Interviewer: The target is a cupin from Pandoraea: MTASSTPSLITFAPAQAGEAIFDHPAEARRVSGNPQRVTRPFYTDALGEFDCGEWTCEPGAWCIAFGPHRQEYFSIIEGRIRISDLEGNASEFGPGDACVIPAGFEGVFEVVEPVRKHFVMFERKAT

The starting binder is a nanobody, numbered sequentially along its chain: QVQLQESGGGLVQPGGSLRLSCAASGTTYKYFVGGWYRQAPGKERELVASIILPDSTKYAESVEGRFTISRDNVKNTLYLQMNSLKPEDTAMYYCRDFLSDSWGQGTQVTVSS

Predicted starting complex, target first:
Amino acid sequence: MTASSTPSLITFAPAQAGEAIFDHPAEARRVSGNPQRVTRPFYTDALGEFDCGEWTCEPGAWCIAFGPHRQEYFSIIEGRIRISDLEGNASEFGPGDACVIPAGFEGVFEVVEPVRKHFVMFERKAT
Amino acid sequence: QVQLQESGGGLVQPGGSLRLSCAASGTTYKYFVGGWYRQAPGKERELVASIILPDSTKYAESVEGRFTISRDNVKNTLYLQMNSLKPEDTAMYYCRDFLSDSWGQGTQVTVSS
């Protein structure tokens, strides 16, 4: 691959997904249930700052805390989630809804109905 | 059906201390994530302190350094330790469970000489 200077598009077609990653919320952050999460990565840039893919999760709830350089955009394809902040303000998201979880956000992430979302995670790396 | 029962309020002199408790029952989740709110006569209910897992907290500016929120993970109970109480802290105090959005009935704290 010596002459290519132009990358190809990465589509969210199943054949282009990376290997599925299975996990669960950390026990110390787990509020309700122990939901299995599945990440299908589609693209990660060379520095590991821009990660995007598809994510599914069983019902359950856990606490999230984003560092000062980590942000996530997502859109819901199927299911329903609820996200609340440290003041107890909550928002629900269903199919067709989108959200940004900004850097520094802390709160509770709840999967109300089995969810599938497309996501973009951005995390600036130290230089 | 989540039910919350506050206790520990009362009358105290300025500079005194009180410890509020909020016991949760009827819940299917293991850990209490929520907060304490207060409402003084003629004012809106305001957040006093909140806590989520593992131990991230938020405090109203007016109580920071004087009040401490904590949780007993075994008893599903939320606490508010209130030190150096001032007359301005007089209010009805309520606990709230963030996941079910349930509130307790409240416990009165009165700070006067």

Where do they meet?

Designer: The nanobody's three CDR loops and nearby framework cover target residues R29 to V31, strand residues including C63 and E106 to E110, and the L86 to G88 turn. Structures and binding effects alike are computed, not measured, and may be mistaken.

Interviewer: Each trial alters the baseline, the best binder so far. How does S56→K in CDR2 look?

Designer: Poor; predicted binding deteriorates. A hydrogen bond to target E106 becomes a salt bridge, but binder P54 leaves target R29, and binder K30 nears the like-charged target R30. Those costs may outweigh the new pairing.

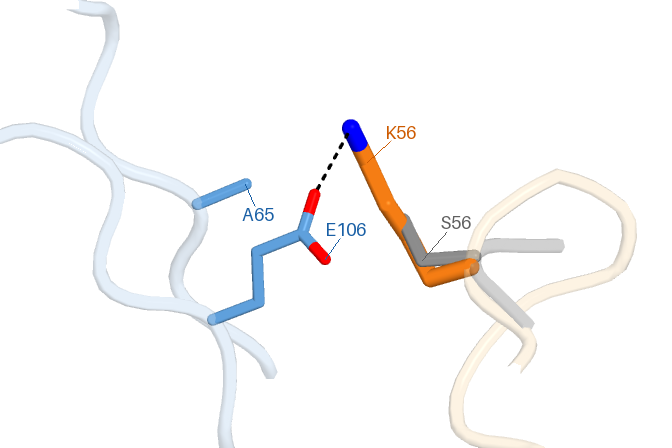
S56→K beside target E106, with the old side chain gray, the new orange and target residues blue. Throughout, dashed lines are the polar contacts of just the one model drawn; a bond that most other predictions lack is treated as absent in the text.

Interviewer: Is L53→Y in CDR2 favourable?

Designer: No, it is predicted to be unfavourable. Leucine packs against target R29, V31 and C63. Tyrosine loses V31, perhaps because its ring fits less snugly.

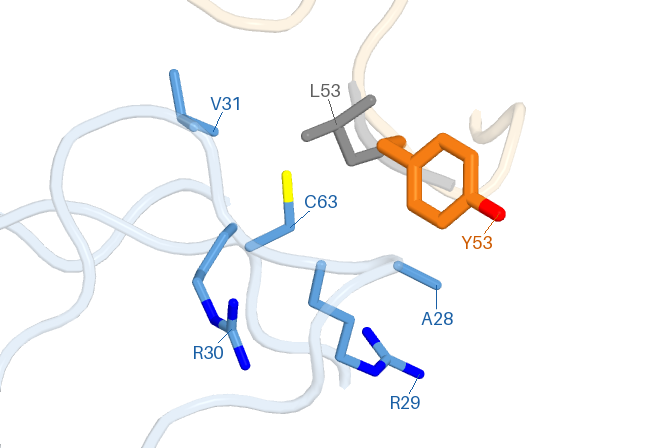
L53→Y with target R29, V31 and C63.

Interviewer: Would Y31→N in CDR1 give a firmer hold?

Designer: Yes, firmer in the prediction. Tyrosine only grazes target R30 and V31, whereas asparagine hydrogen-bonds to the backbone of target A28 and R30, and the main chains pair at R30. A small amide seems suited to this exposed backbone. N31 joins the baseline.

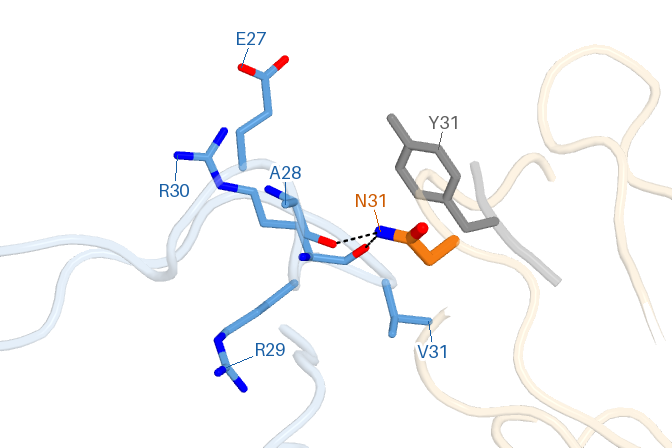
Y31→N with target A28, R30 and V31.

Interviewer: Does N31→W disrupt association?

Designer: Yes, severely, as modelled. Tryptophan packs against target A28, R30 and V31, but keeps only a hydrogen bond to R30's backbone. Bulk apparently cannot replace the close polar fit.

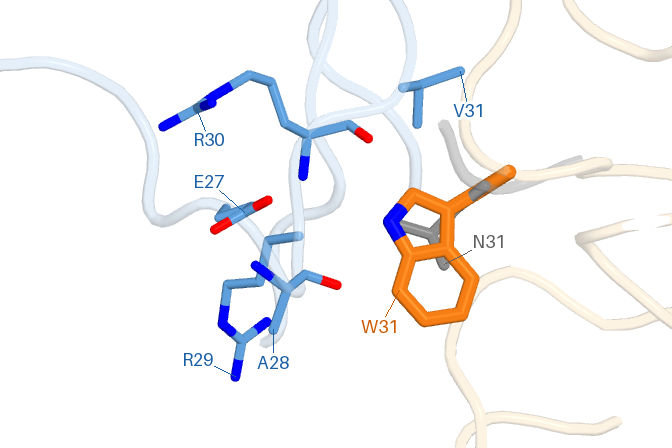
N31→W with target A28, R30 and V31.

Interviewer: How does I52→L in CDR2 look?

Designer: Promising: predicted binding improves. Leucine keeps target L86 and G107, trading C63 and V108 for E106. Binder L53 and P54 regain target V31 and R29, though binder N31 loses some hydrogen bonds. Moving the side-chain branch may seat the loop better. L52 is carried forward.

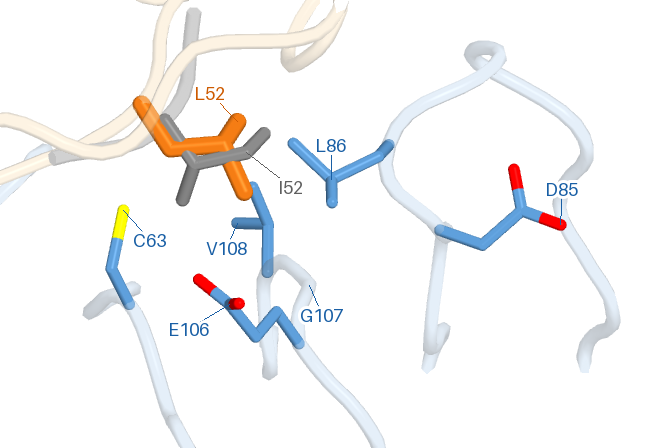
I52→L with target L86, E106 and G107.

Interviewer: Is R96→N in CDR3 a favourable change?

Designer: No, the prediction is strongly unfavourable. Arginine packs against target G88 and hydrogen-bonds to its backbone. Asparagine, probably too short, hardly reaches it.

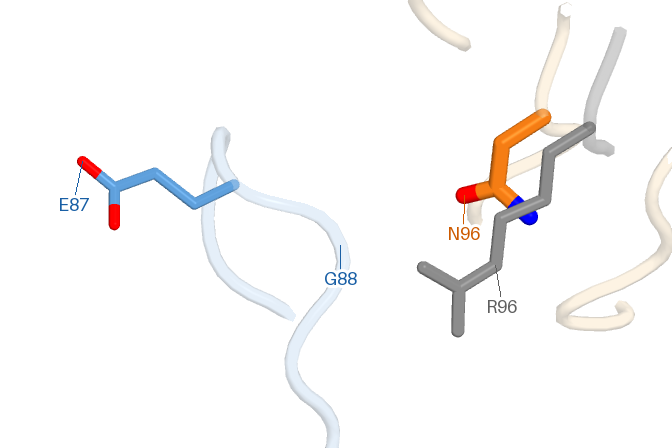
R96→N with target E87 and G88.

Interviewer: With F98→I in CDR3, would the binder hold more firmly?

Designer: No, far less firmly, by prediction. Phenylalanine lies against target G88; isoleucine instead meets target V108 and S84. Binder Y37 and L47 lose their contacts with target E87, and binder S50 its bond to target L86, suggesting the ring helps position the whole turn.

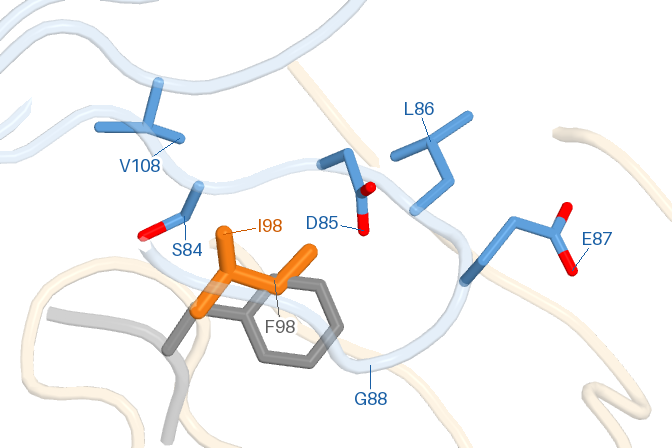
F98→I with target S84, G88 and V108.

Interviewer: Does L99→D in CDR3 disrupt association?

Designer: Yes, the predicted disruption is large. Leucine packs against target V31, A61 and E110. Aspartate keeps V31 and the main-chain bond to target R82, but puts negative charge beside E110, probably adding repulsion to lost packing.

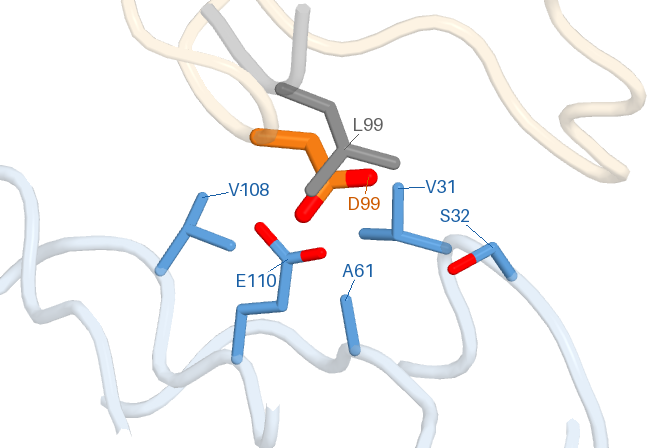
L99→D with target V31, A61 and E110.

Interviewer: How does L52→T look?

Designer: Very poor; modelled binding falls sharply. Threonine keeps target L86 but loses E106 and G107. It seems too short to span them.

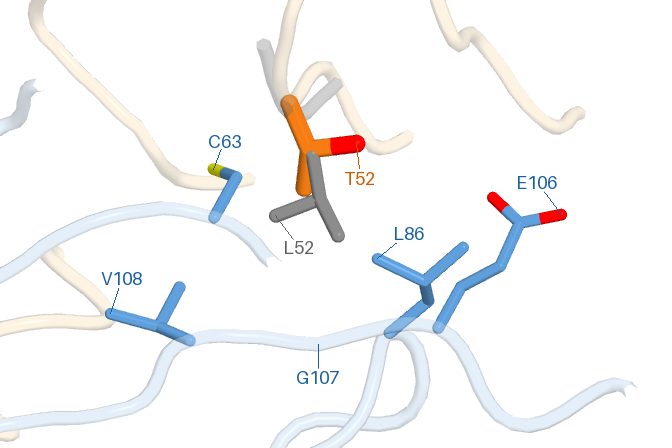
L52→T with target L86, E106 and G107.

Interviewer: Are Y29→D and K30→S together in CDR1 favourable?

Designer: Yes, predicted to be favourable. Position 29 only brushes the target before and after. Serine gives up lysine's packing on target R30 but removes the charge clash, and main-chain pairing with target V31 passes from binder residue 30 to N31. Charge relief may help, though neither substitution is isolated. Both enter the baseline.

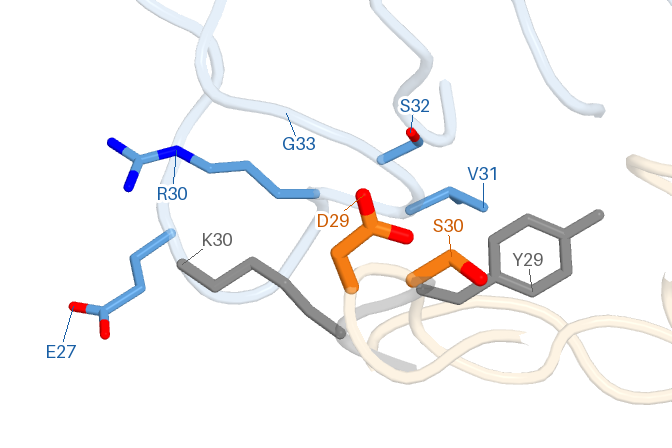
Y29→D and K30→S with target R30, V31 and S32.

Interviewer: Would F98→L tighten the hold?

Designer: No, the predicted hold is looser. In this baseline, phenylalanine packs against target L86 and G88, and its backbone bonds to target R82. Leucine merely skims target D85 and G88, so hydrophobicity alone seems insufficient.

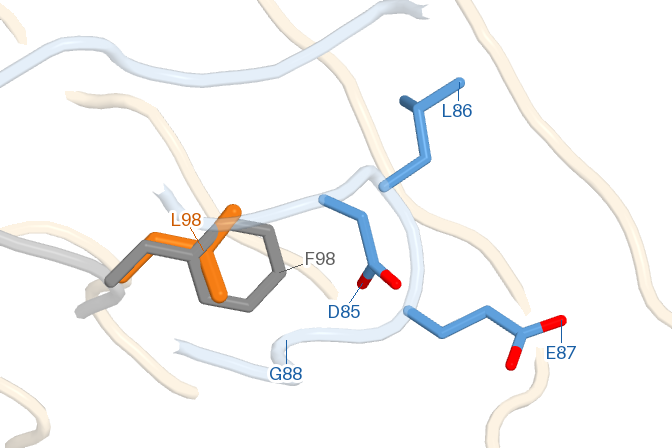
F98→L with target D85, L86 and G88.

Interviewer: Do S50→A and P54→K in CDR2 disrupt association?

Designer: Yes, greatly in the prediction, which finds no reliable binding arrangement. The pair removes the hydroxyl that bonds to target L86's backbone and the proline resting on target R29. Either loss could be responsible.

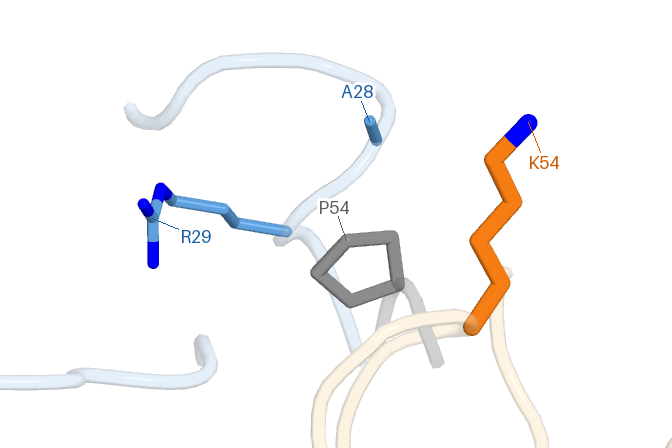
P54→K with target A28 and R29.

Interviewer: How does L52→A look?

Designer: Very poor; predicted binding deteriorates markedly. Like threonine, alanine retains target L86 but misses E106 and G107, reinforcing the inference that length matters.

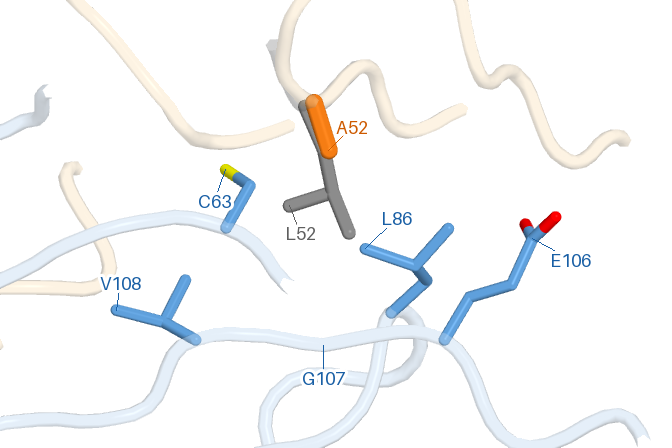
L52→A with target L86, E106 and G107.

Interviewer: Is D29→E with P54→S favourable?

Designer: No, it is computed to be very unfavourable, with no dependable placement on the target. Binder D29 has only glancing contacts, while P54 packs against target R29 and probably stiffens CDR2. That makes losing proline the likelier cause, but it is not tested alone.

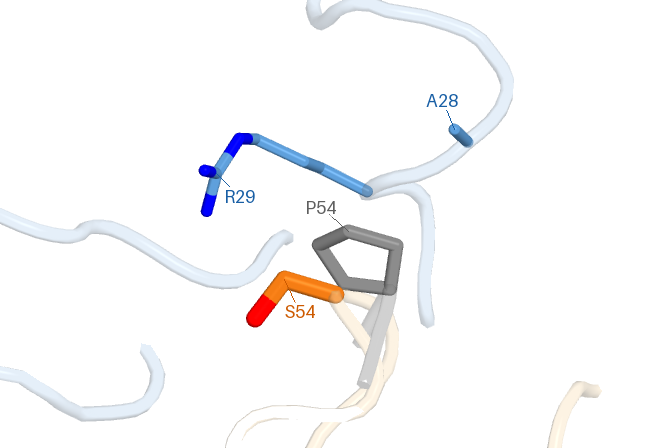
P54→S, laid onto the earlier design's pose, with target A28 and R29.

Interviewer: Would L53→S make the binder hold more firmly?

Designer: No, less firmly, as modelled. Serine makes no lasting contact where leucine covers target R29, V31 and C63. With tyrosine also falling short, a medium hydrophobic side chain seems to fit best.

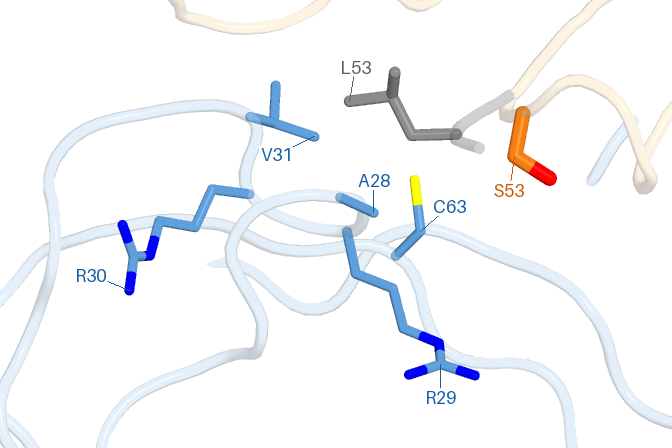
L53→S with target R29, V31 and C63.

Interviewer: Do L53→W and P54→K disrupt association?

Designer: Yes, predicted binding is much weaker and the complex uncertain. Both residues normally pack against target R29. Tryptophan might crowd that patch and lysine might repel the arginine, but their effects cannot be separated.

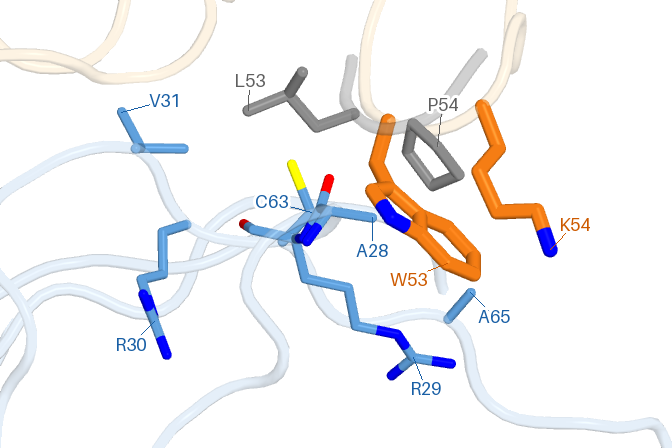
L53→W and P54→K with target R29, V31 and C63.

Interviewer: How does L99→Q look?

Designer: Poor; expected binding declines. Glutamine keeps target V31 and R82 and adds a hydrogen bond to target S32, but loses packing on target E110. The drop is smaller than aspartate's against its own baseline, consistent with lost packing without repulsion.

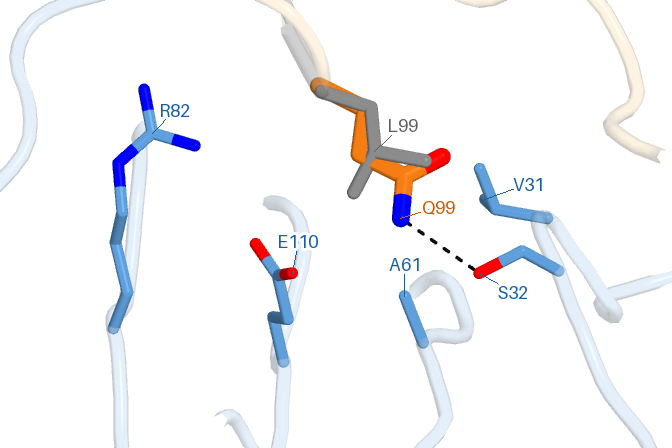
L99→Q with target V31, S32 and E110.

Interviewer: Is S30→Q with S50→E favourable?

Designer: No, the prediction is far worse, with no trustworthy bound position. Binder S30 only skims target V31 and S32, whereas S50 bonds to target L86's backbone. Glutamate would forfeit that bond and might repel target E87, though glutamine could contribute too.

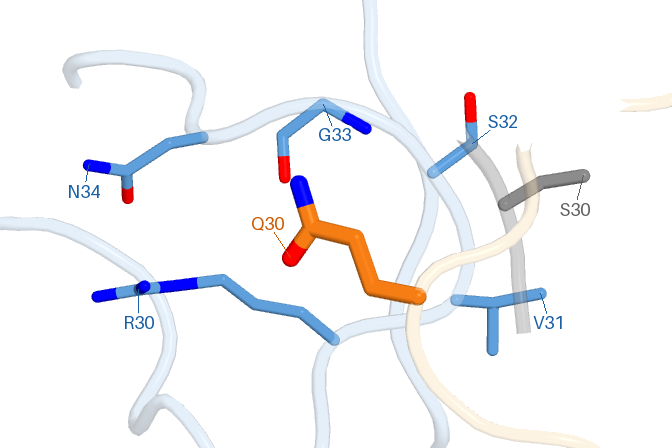
S30→Q with target R30, V31 and S32.

Interviewer: Which design is best overall?

Designer: The one carrying Y29→D, K30→S, Y31→N and I52→L. It is predicted to bind far better than the start, with a confidently modelled interface.

Its sequence is: QVQLQESGGGLVQPGGSLRLSCAASGTTDSNFVGGWYRQAPGKERELVASILLPDSTKYAESVEGRFTISRDNVKNTLYLQMNSLKPEDTAMYYCRDFLSDSWGQGTQVTVSS

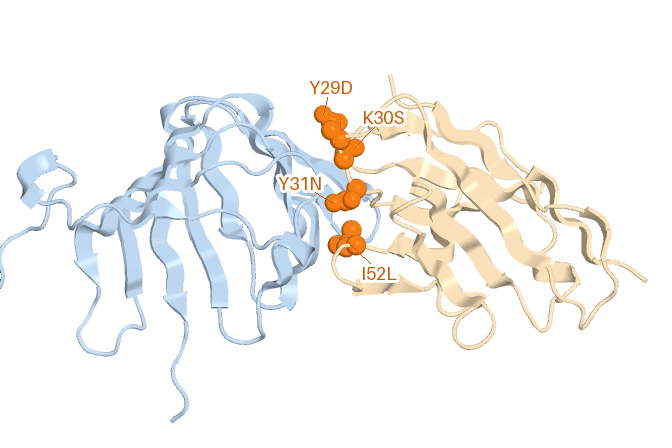
The final complex, with the target pale blue, the binder pale orange and side chains differing from the start as orange spheres.

Interviewer: What does this target want from a binder?

Designer: The predictions favour a small polar asparagine at binder position 31, against the backbone of target R30 and V31. They favour leucines at 52, 53 and 99, covering the target's L86 to G107 gap, its R29, V31 and C63 patch, and its V31 and E110, respectively. Around the target's L86 to G88 turn, they favour phenylalanine's ring at 98 and arginine's reach at 96. Serine is preferred to lysine at 56, beside target E106.

Binder Y37, L47 and K58 also engage target E87, but remain untested. Keeping S50 and P54 and adopting the D29 and S30 pair look sensible, though that evidence comes only from double substitutions.

The predictions argue against large rings at binder positions 31 and 53, short side chains at 52, 53 and 96, polar ones at 99, and probably like charges beside target R30 or E110.